# Reading a nanobody interface on a BolA family protein

A lone tryptophan sits in a helix of the target, a BolA family transcriptional regulator from Alphaproteobacteria. It belongs to a binding site that spans helices, strands and loops and is rich in histidine.

Target sequence: MNAKIKISTSIEQKLKKEFSPIKLIIQDVSEMHRGHAGFKEGGESHFIIKIKSNFFKNMNKLQIHRSINEVLNEEWANGVHSISIQTEF

Starting nanobody: QVQLVESGGGSVQAGGSLRLSCAASGYTDSIATMGWFRQAPGKEREGVAALNVYLGSTYYADSVKGRFTVSLDNAKNTVYLQMNSLKPEDTALYYCAAGKFQTREPLSPGEYDYWGQGTQVTVSA

A model of the two together, with the target as the first chain:
Amino acid sequence: MNAKIKISTSIEQKLKKEFSPIKLIIQDVSEMHRGHAGFKEGGESHFIIKIKSNFFKNMNKLQIHRSINEVLNEEWANGVHSISIQTEF
Amino acid sequence: QVQLVESGGGSVQAGGSLRLSCAASGYTDSIATMGWFRQAPGKEREGVAALNVYLGSTYYADSVKGRFTVSLDNAKNTVYLQMNSLKPEDTALYYCAAGKFQTREPLSPGEYDYWGQGTQVTVSA
């Protein structure tokens, strides 16, 4: 018996586990990209991730983006087409 | 708001070289991808080259691989397209584009949020 887990839920669980964020907002913005490559009905292709974490205090933007992409490697493989990572909000 | 200004276009004979520049200004901290696109008269706009700002990965259309090189100068917020061994087929209006998203399809224009006005490249036989 396999339960289907939404990609947004998987992203949330992984980022909470790895970075213990002070603030985490995940927005599925796939509908704004209708008509483009990678669009699927039902969403989960395009995300905006807003994240604040004390783990990032001594990291530059390059390091932060690489760390997050490494954590979300499976989600990229499972249908995510585009991600915007925002750390200044 | 991000503004993109292209420069460096012009006329050159086949086999020649040009270097295009695209200066970005405004709220550039959110930019994850920068790319070059081109459009010839009567044709659709097509992706030429692109660069992931954070990861450094580069991407090229098959028609320009080995001839064009995209690069970024972070200190100047400027992306470049070095175009060597130019052919008449490269004649087009070249656009700089910037996007907020890291994407699996960086040569797709739909993944980009900001566009320059374009610079003309003309390659004569």

All structures and outcomes here are computational predictions, likely but not verified by experiment. Numbering runs sequentially along each chain, without an antibody scheme. Swaps are always in the nanobody, and the residues they touch belong to the target. Each design is compared with the working design, the best so far.

## 1. Y54I

Tyr54, in CDR2, rests against the target's helical Lys61 and His65. With isoleucine there, the design ranks higher and becomes the working design. Ile54 keeps the same partners, so its compact, branched shape may simply fit the helix better.

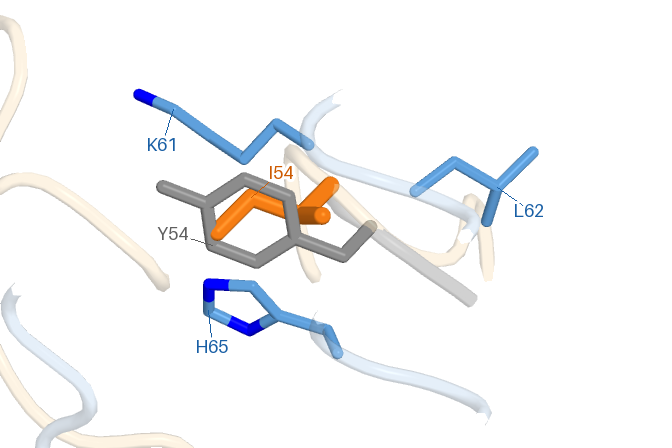
Y54I beside target Lys61, Leu62 and His65, with the old side chain gray, the new one orange and target residues blue. The close-ups each come from a single predicted structure, whose polar contacts are dashed; a bond that most other predictions lack is treated as absent in the text.

## 2. L55V and F101L

Leu55, in CDR2, only grazes target Leu62, His65, Arg66 and Asn69, while Phe101, in CDR3, nestles among Val29, His33, Ile48, Ser82, Ile83 and Ser84. Shrinking both ranks far lower. The model cannot place the nanobody confidently. Losing the well-packed ring is the likelier cause, though the pairing leaves that unproven.

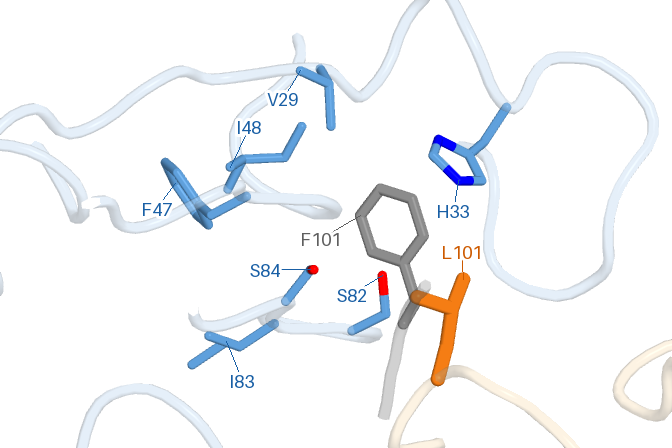
F101L among target Val29, His33, Ile48 and Ser82 to Ser84.

## 3. K100L and F101E

In CDR3, Lys100 makes a backbone hydrogen bond to target Ser84, next to Phe101's pocket. This design ranks far lower, and no reliable pose emerges. A carboxylate probably suits the partly greasy pocket poorly, but Leu100 may share the blame.

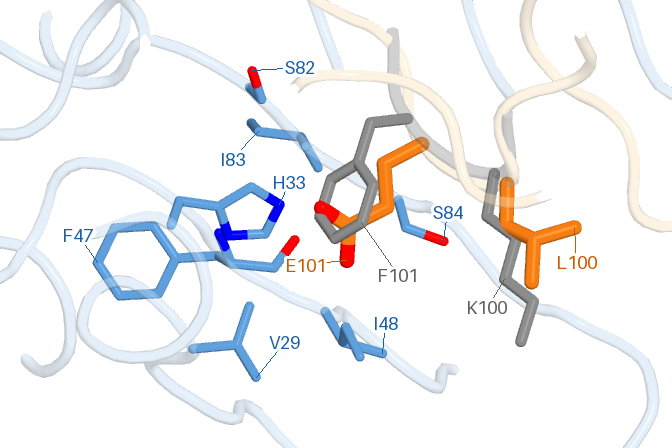
F101E and K100L, laid onto the earlier pose, near target Val29, His33, Ile48 and Ser84.

## 4. D29Y

Asp29, in CDR1, has a backbone hydrogen bond to target Lys61. Tyrosine sends the design far lower in rank. Its placement becomes uncertain, perhaps because a bulky, neutral ring is awkward near the charged Lys61 and Glu88.

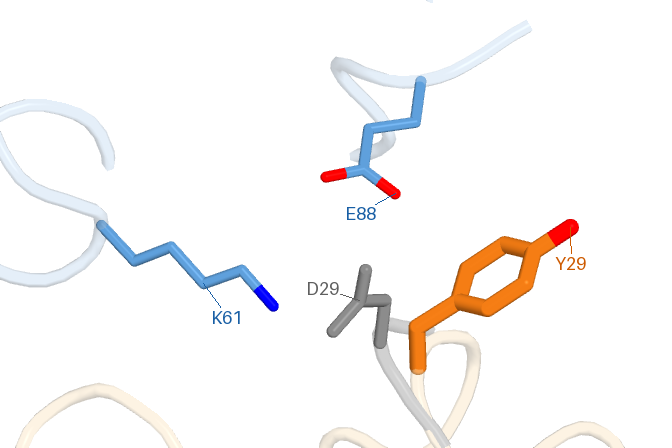
D29Y near target Lys61 and Glu88.

## 5. S30D

Ser30, in CDR1, has no consistent partner on the target. The aspartate version ranks higher and is carried forward. Asp30 lies against Gln86 on a target strand, and this added polar contact may steady the loop.

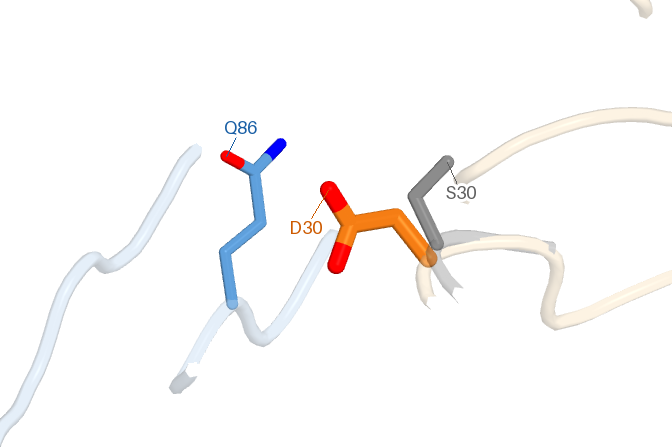
S30D beside target Gln86.

## 6. K100R and R104K

Lys100 has its backbone bond to target Ser84. Arg104, also in CDR3, leans on Trp76 and His81, hydrogen-bonds to the backbones of Trp76 and Val80, and pairs backbone to backbone with His81. The exchange ranks higher, and both swaps join the working design. Arg100 and Lys104 retain all these contacts, leaving the gain unexplained and neither swap individually credited.

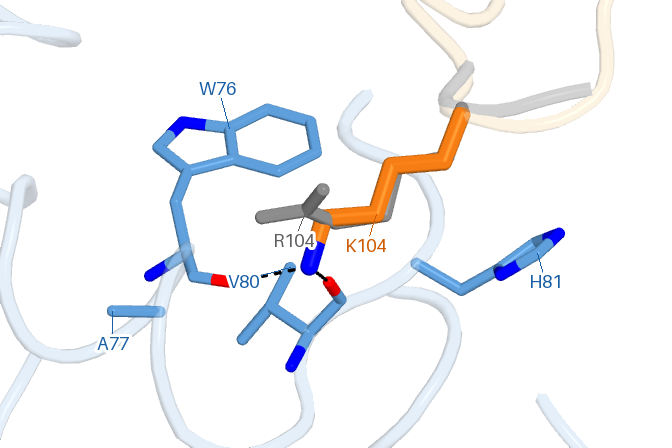
R104K beside target Trp76, Ala77, Val80 and His81.

## 7. F101L and G110S

Phe101 fills its pocket by target Val29 and Ile48, whereas Gly110, later in CDR3, just brushes His33. The pair ranks far lower, with no dependable pose. Leu101 has now appeared in two such designs, casting suspicion on it without isolating it.

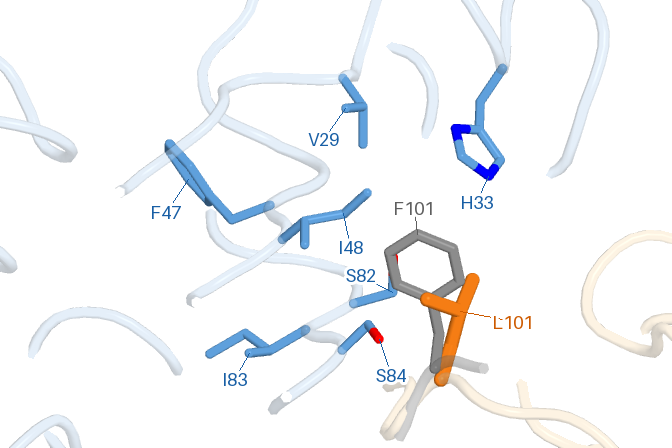
F101L among target Val29, His33, Ile48 and Ser82 to Ser84.

## 8. D30F

Asp30 sits against target Gln86. Phenylalanine in its place ranks lower. The ring turns to Lys61, Leu62 and His65, and nanobody Ile54 gains packing and a backbone hydrogen bond with Arg66. However, Asp29 loses its backbone bond to Lys61 and Ile54 loses its packing there, suggesting that the ring displaces useful neighbors.

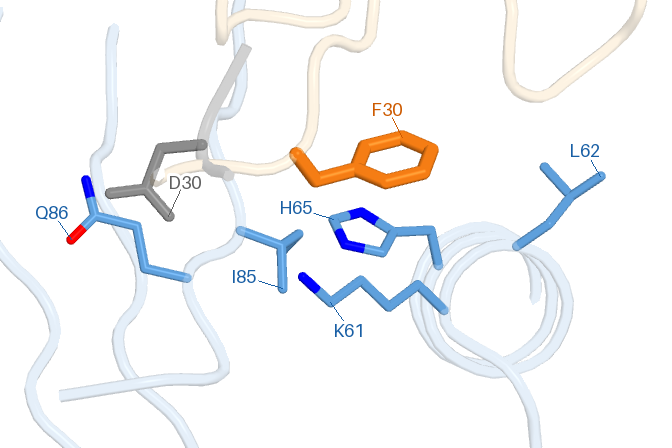
D30F near target Lys61, Leu62, His65 and Gln86.

## 9. Q102T

Gln102, in CDR3, hydrogen-bonds to target Asn69, lies against Trp76 and pairs its backbone with Ile83. Threonine leaves the rank about level, so Gln102 stays. Thr102 keeps the Trp76 and Ile83 contacts, and nanobody Thr103 gains packing on Ser82. The lost Asn69 bond appears dispensable or compensated.

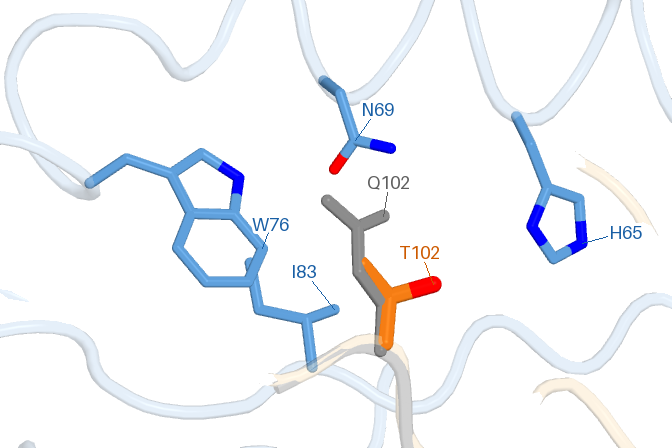
Q102T near target His65, Asn69, Trp76 and Ile83.

## 10. I54D and G110N

Ile54 covers target Lys61 and His65, and Gly110 scarcely reaches His33. Together the swaps rank far lower, and the model settles on no clear arrangement. Replacing hydrophobic packing with a short charged group is a plausible cause, although Asn110 could also matter.

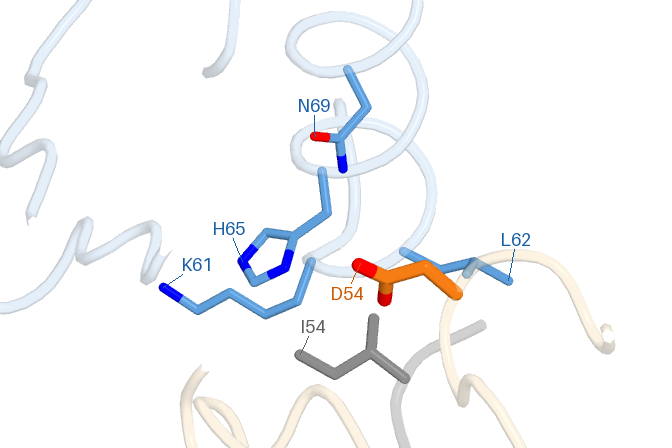
I54D near target Lys61, Leu62, His65 and Asn69.

## 11. F101H

Phe101 spans target Val29, His33, Ile48 and the strand from Ser82 to Ser84. Histidine, swapped in alone, ranks far lower and yields no trustworthy pose. Aromaticity seems insufficient, since this smaller, more polar ring cannot stand in for phenylalanine.

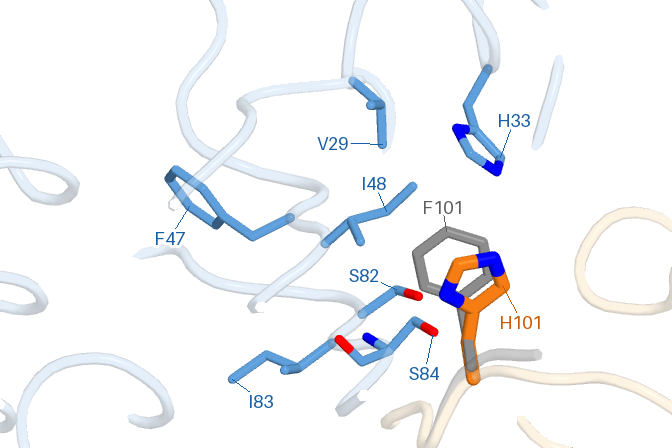
F101H among target Val29, His33, Ile48 and Ser82 to Ser84.

## 12. D29R

In the working design, Asp29 has both a backbone bond and a salt bridge to target Lys61, but lies near the like-charged Glu88. Reversing its charge ranks about the same, and Asp29 is retained. Arg29 keeps the backbone bond while packing and forming a salt bridge with Glu88, apparently trading one ionic partner for another.

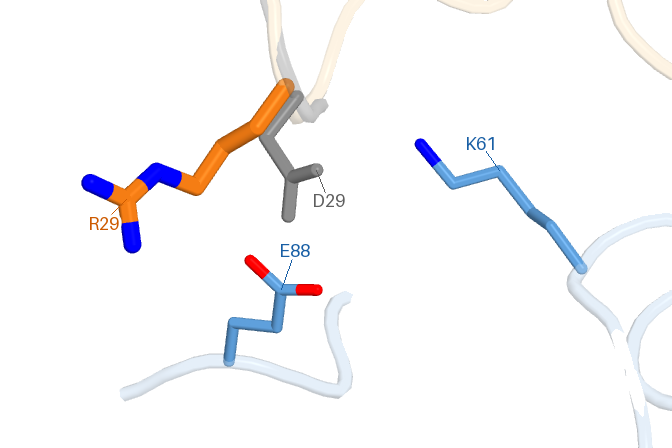
D29R near target Lys61 and Glu88.

## 13. I54M

Ile54 presses on target Lys61 and His65. The methionine version ranks far lower. Met54 touches the same residues, so the contacts offer no explanation, though its flexibility might be a cost.

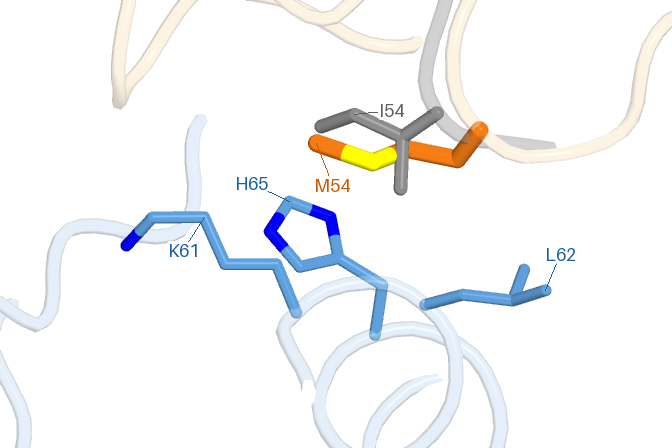
I54M beside target Lys61, Leu62 and His65.

## 14. F101M

Phe101 reaches target Val29, His33 and Ile48 as well as Ser82 to Ser84. Methionine ranks far lower. Met101 keeps the strand contacts and adds His46, but loses Val29, His33 and Ile48. The pocket seems to need a broad, flat shape as well as hydrophobicity.

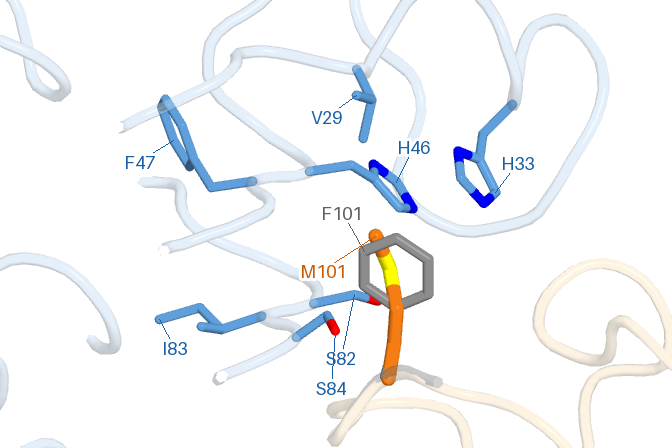
F101M among target Val29, His33, His46 and Ser82 to Ser84.

## 15. R100Y

Arg100 holds target Ser84 through a backbone hydrogen bond. With tyrosine, the design ranks far lower. Tyr100 merely skims Ile83, Ser84 and Ile85. Nanobody Tyr27 gains packing on Glu88, and Asp30 bonds to His65 and the Thr87 backbone, but Ile54 leaves Lys61 and Phe101 leaves His33. The ring probably shifts the whole fit.

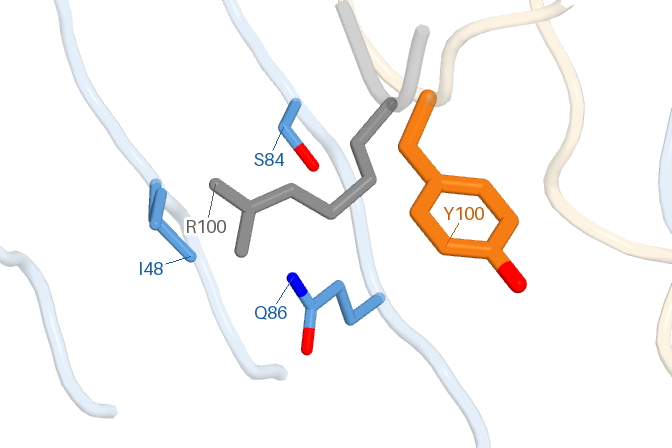
R100Y near target Ile48, Ser84 and Gln86.

## 16. L55Y and Q102S

Leu55 hardly meets the target helix, while Gln102 engages Asn69, Trp76 and Ile83. This combination ranks roughly level and is not adopted. Tyr55 lies on Leu62, His65 and Arg66, bonding to Asn69 and the His65 backbone, and Ile54 gains Leu62. Ser102 keeps only the backbone pairing with Ile83, so gains and losses may cancel.

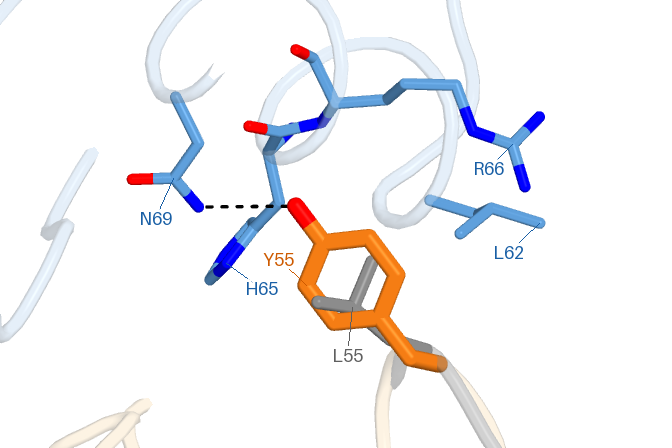
L55Y beside target Leu62, His65, Arg66 and Asn69.

## 17. I54L

Ile54 contacts target Lys61 and His65. Its isomer leucine ranks far lower. Leu54 keeps His65 but loses Lys61. Given the methionine result too, isoleucine's branching next to the backbone may be what suits this spot.

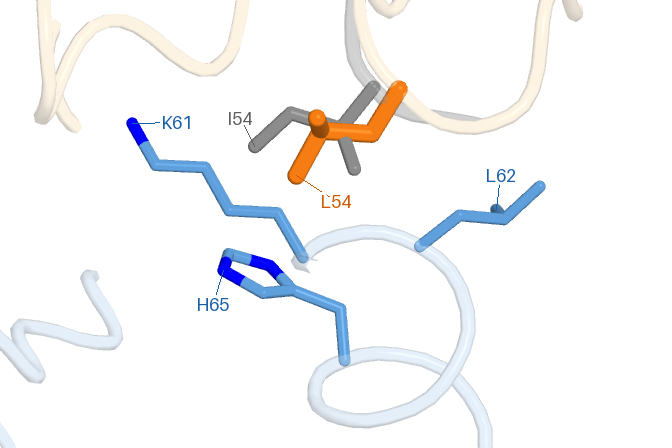
I54L beside target Lys61, Leu62 and His65.

## 18. Q102M

Gln102 links target Asn69 and Trp76 while pairing with the Ile83 backbone. Methionine here ranks far lower. The backbone pairing survives and nanobody Ile54 gains Leu62, but Met102 abandons Asn69 and Trp76 for His65. Since serine also lacked those contacts in a design that held level, the misplaced nonpolar chain may be the problem.

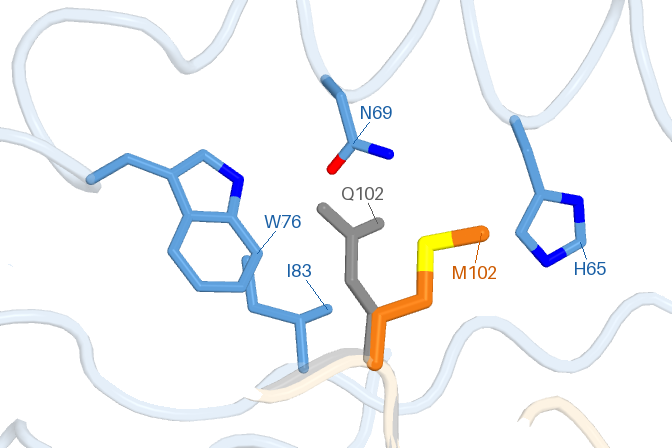
Q102M near target His65, Asn69, Trp76 and Ile83.

## 19. G110E

Gly110 makes only glancing contact with target His33. Glutamate leaves the rank essentially unchanged, so glycine stays. Glu110 gains a backbone bond to His33, packs against His36 and bonds to the Ala37 backbone. These additions bring no evident benefit, perhaps because they are peripheral.

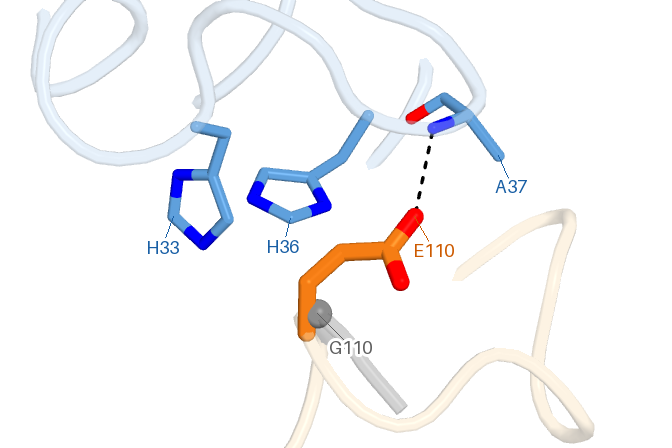
G110E near target His33, His36 and Ala37.

## The resulting nanobody

Design 6 is the best overall, carrying Y54I, S30D, K100R and R104K. It ranks far higher than the start, with a confidently predicted interface.

Final nanobody: QVQLVESGGGSVQAGGSLRLSCAASGYTDDIATMGWFRQAPGKEREGVAALNVILGSTYYADSVKGRFTVSLDNAKNTVYLQMNSLKPEDTALYYCAAGRFQTKEPLSPGEYDYWGQGTQVTVSA

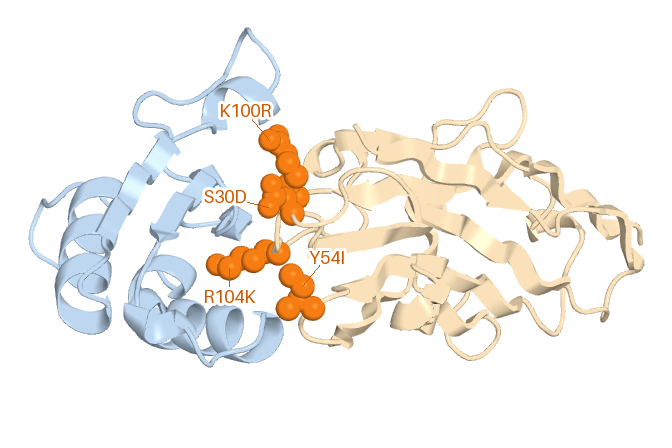
The whole final complex, with the target pale blue, the nanobody pale orange and side chains that differ from the start as orange spheres.

## What this target wants

The predictions favor a CDR3 laid along target His81 to Ser84, held by backbone hydrogen bonds from nanobody positions 100, 102 and 104. Phenylalanine at 101 appears to be the anchor, as every design replacing it ranks far lower. Long, basic side chains suit 100 and 104, with Arg100 and Lys104 the preferred pair, and a polar residue such as glutamine or threonine suits 102 beside target Trp76. Nanobody Thr103, Glu105 and Glu111 add contacts with target His46, His81 and Ser82, but remain untested.

On the target helix, the model prefers isoleucine at nanobody position 54. In CDR1, it favors aspartate at 30 and accepts either aspartate or arginine at 29, near target Lys61 and Glu88.

The predictions argue against tyrosine at nanobody positions 29 or 100, phenylalanine at 30, leucine or methionine at 54, and methionine at 102. Extra contacts alone do not ensure a higher rank, especially when they come at the expense of existing ones.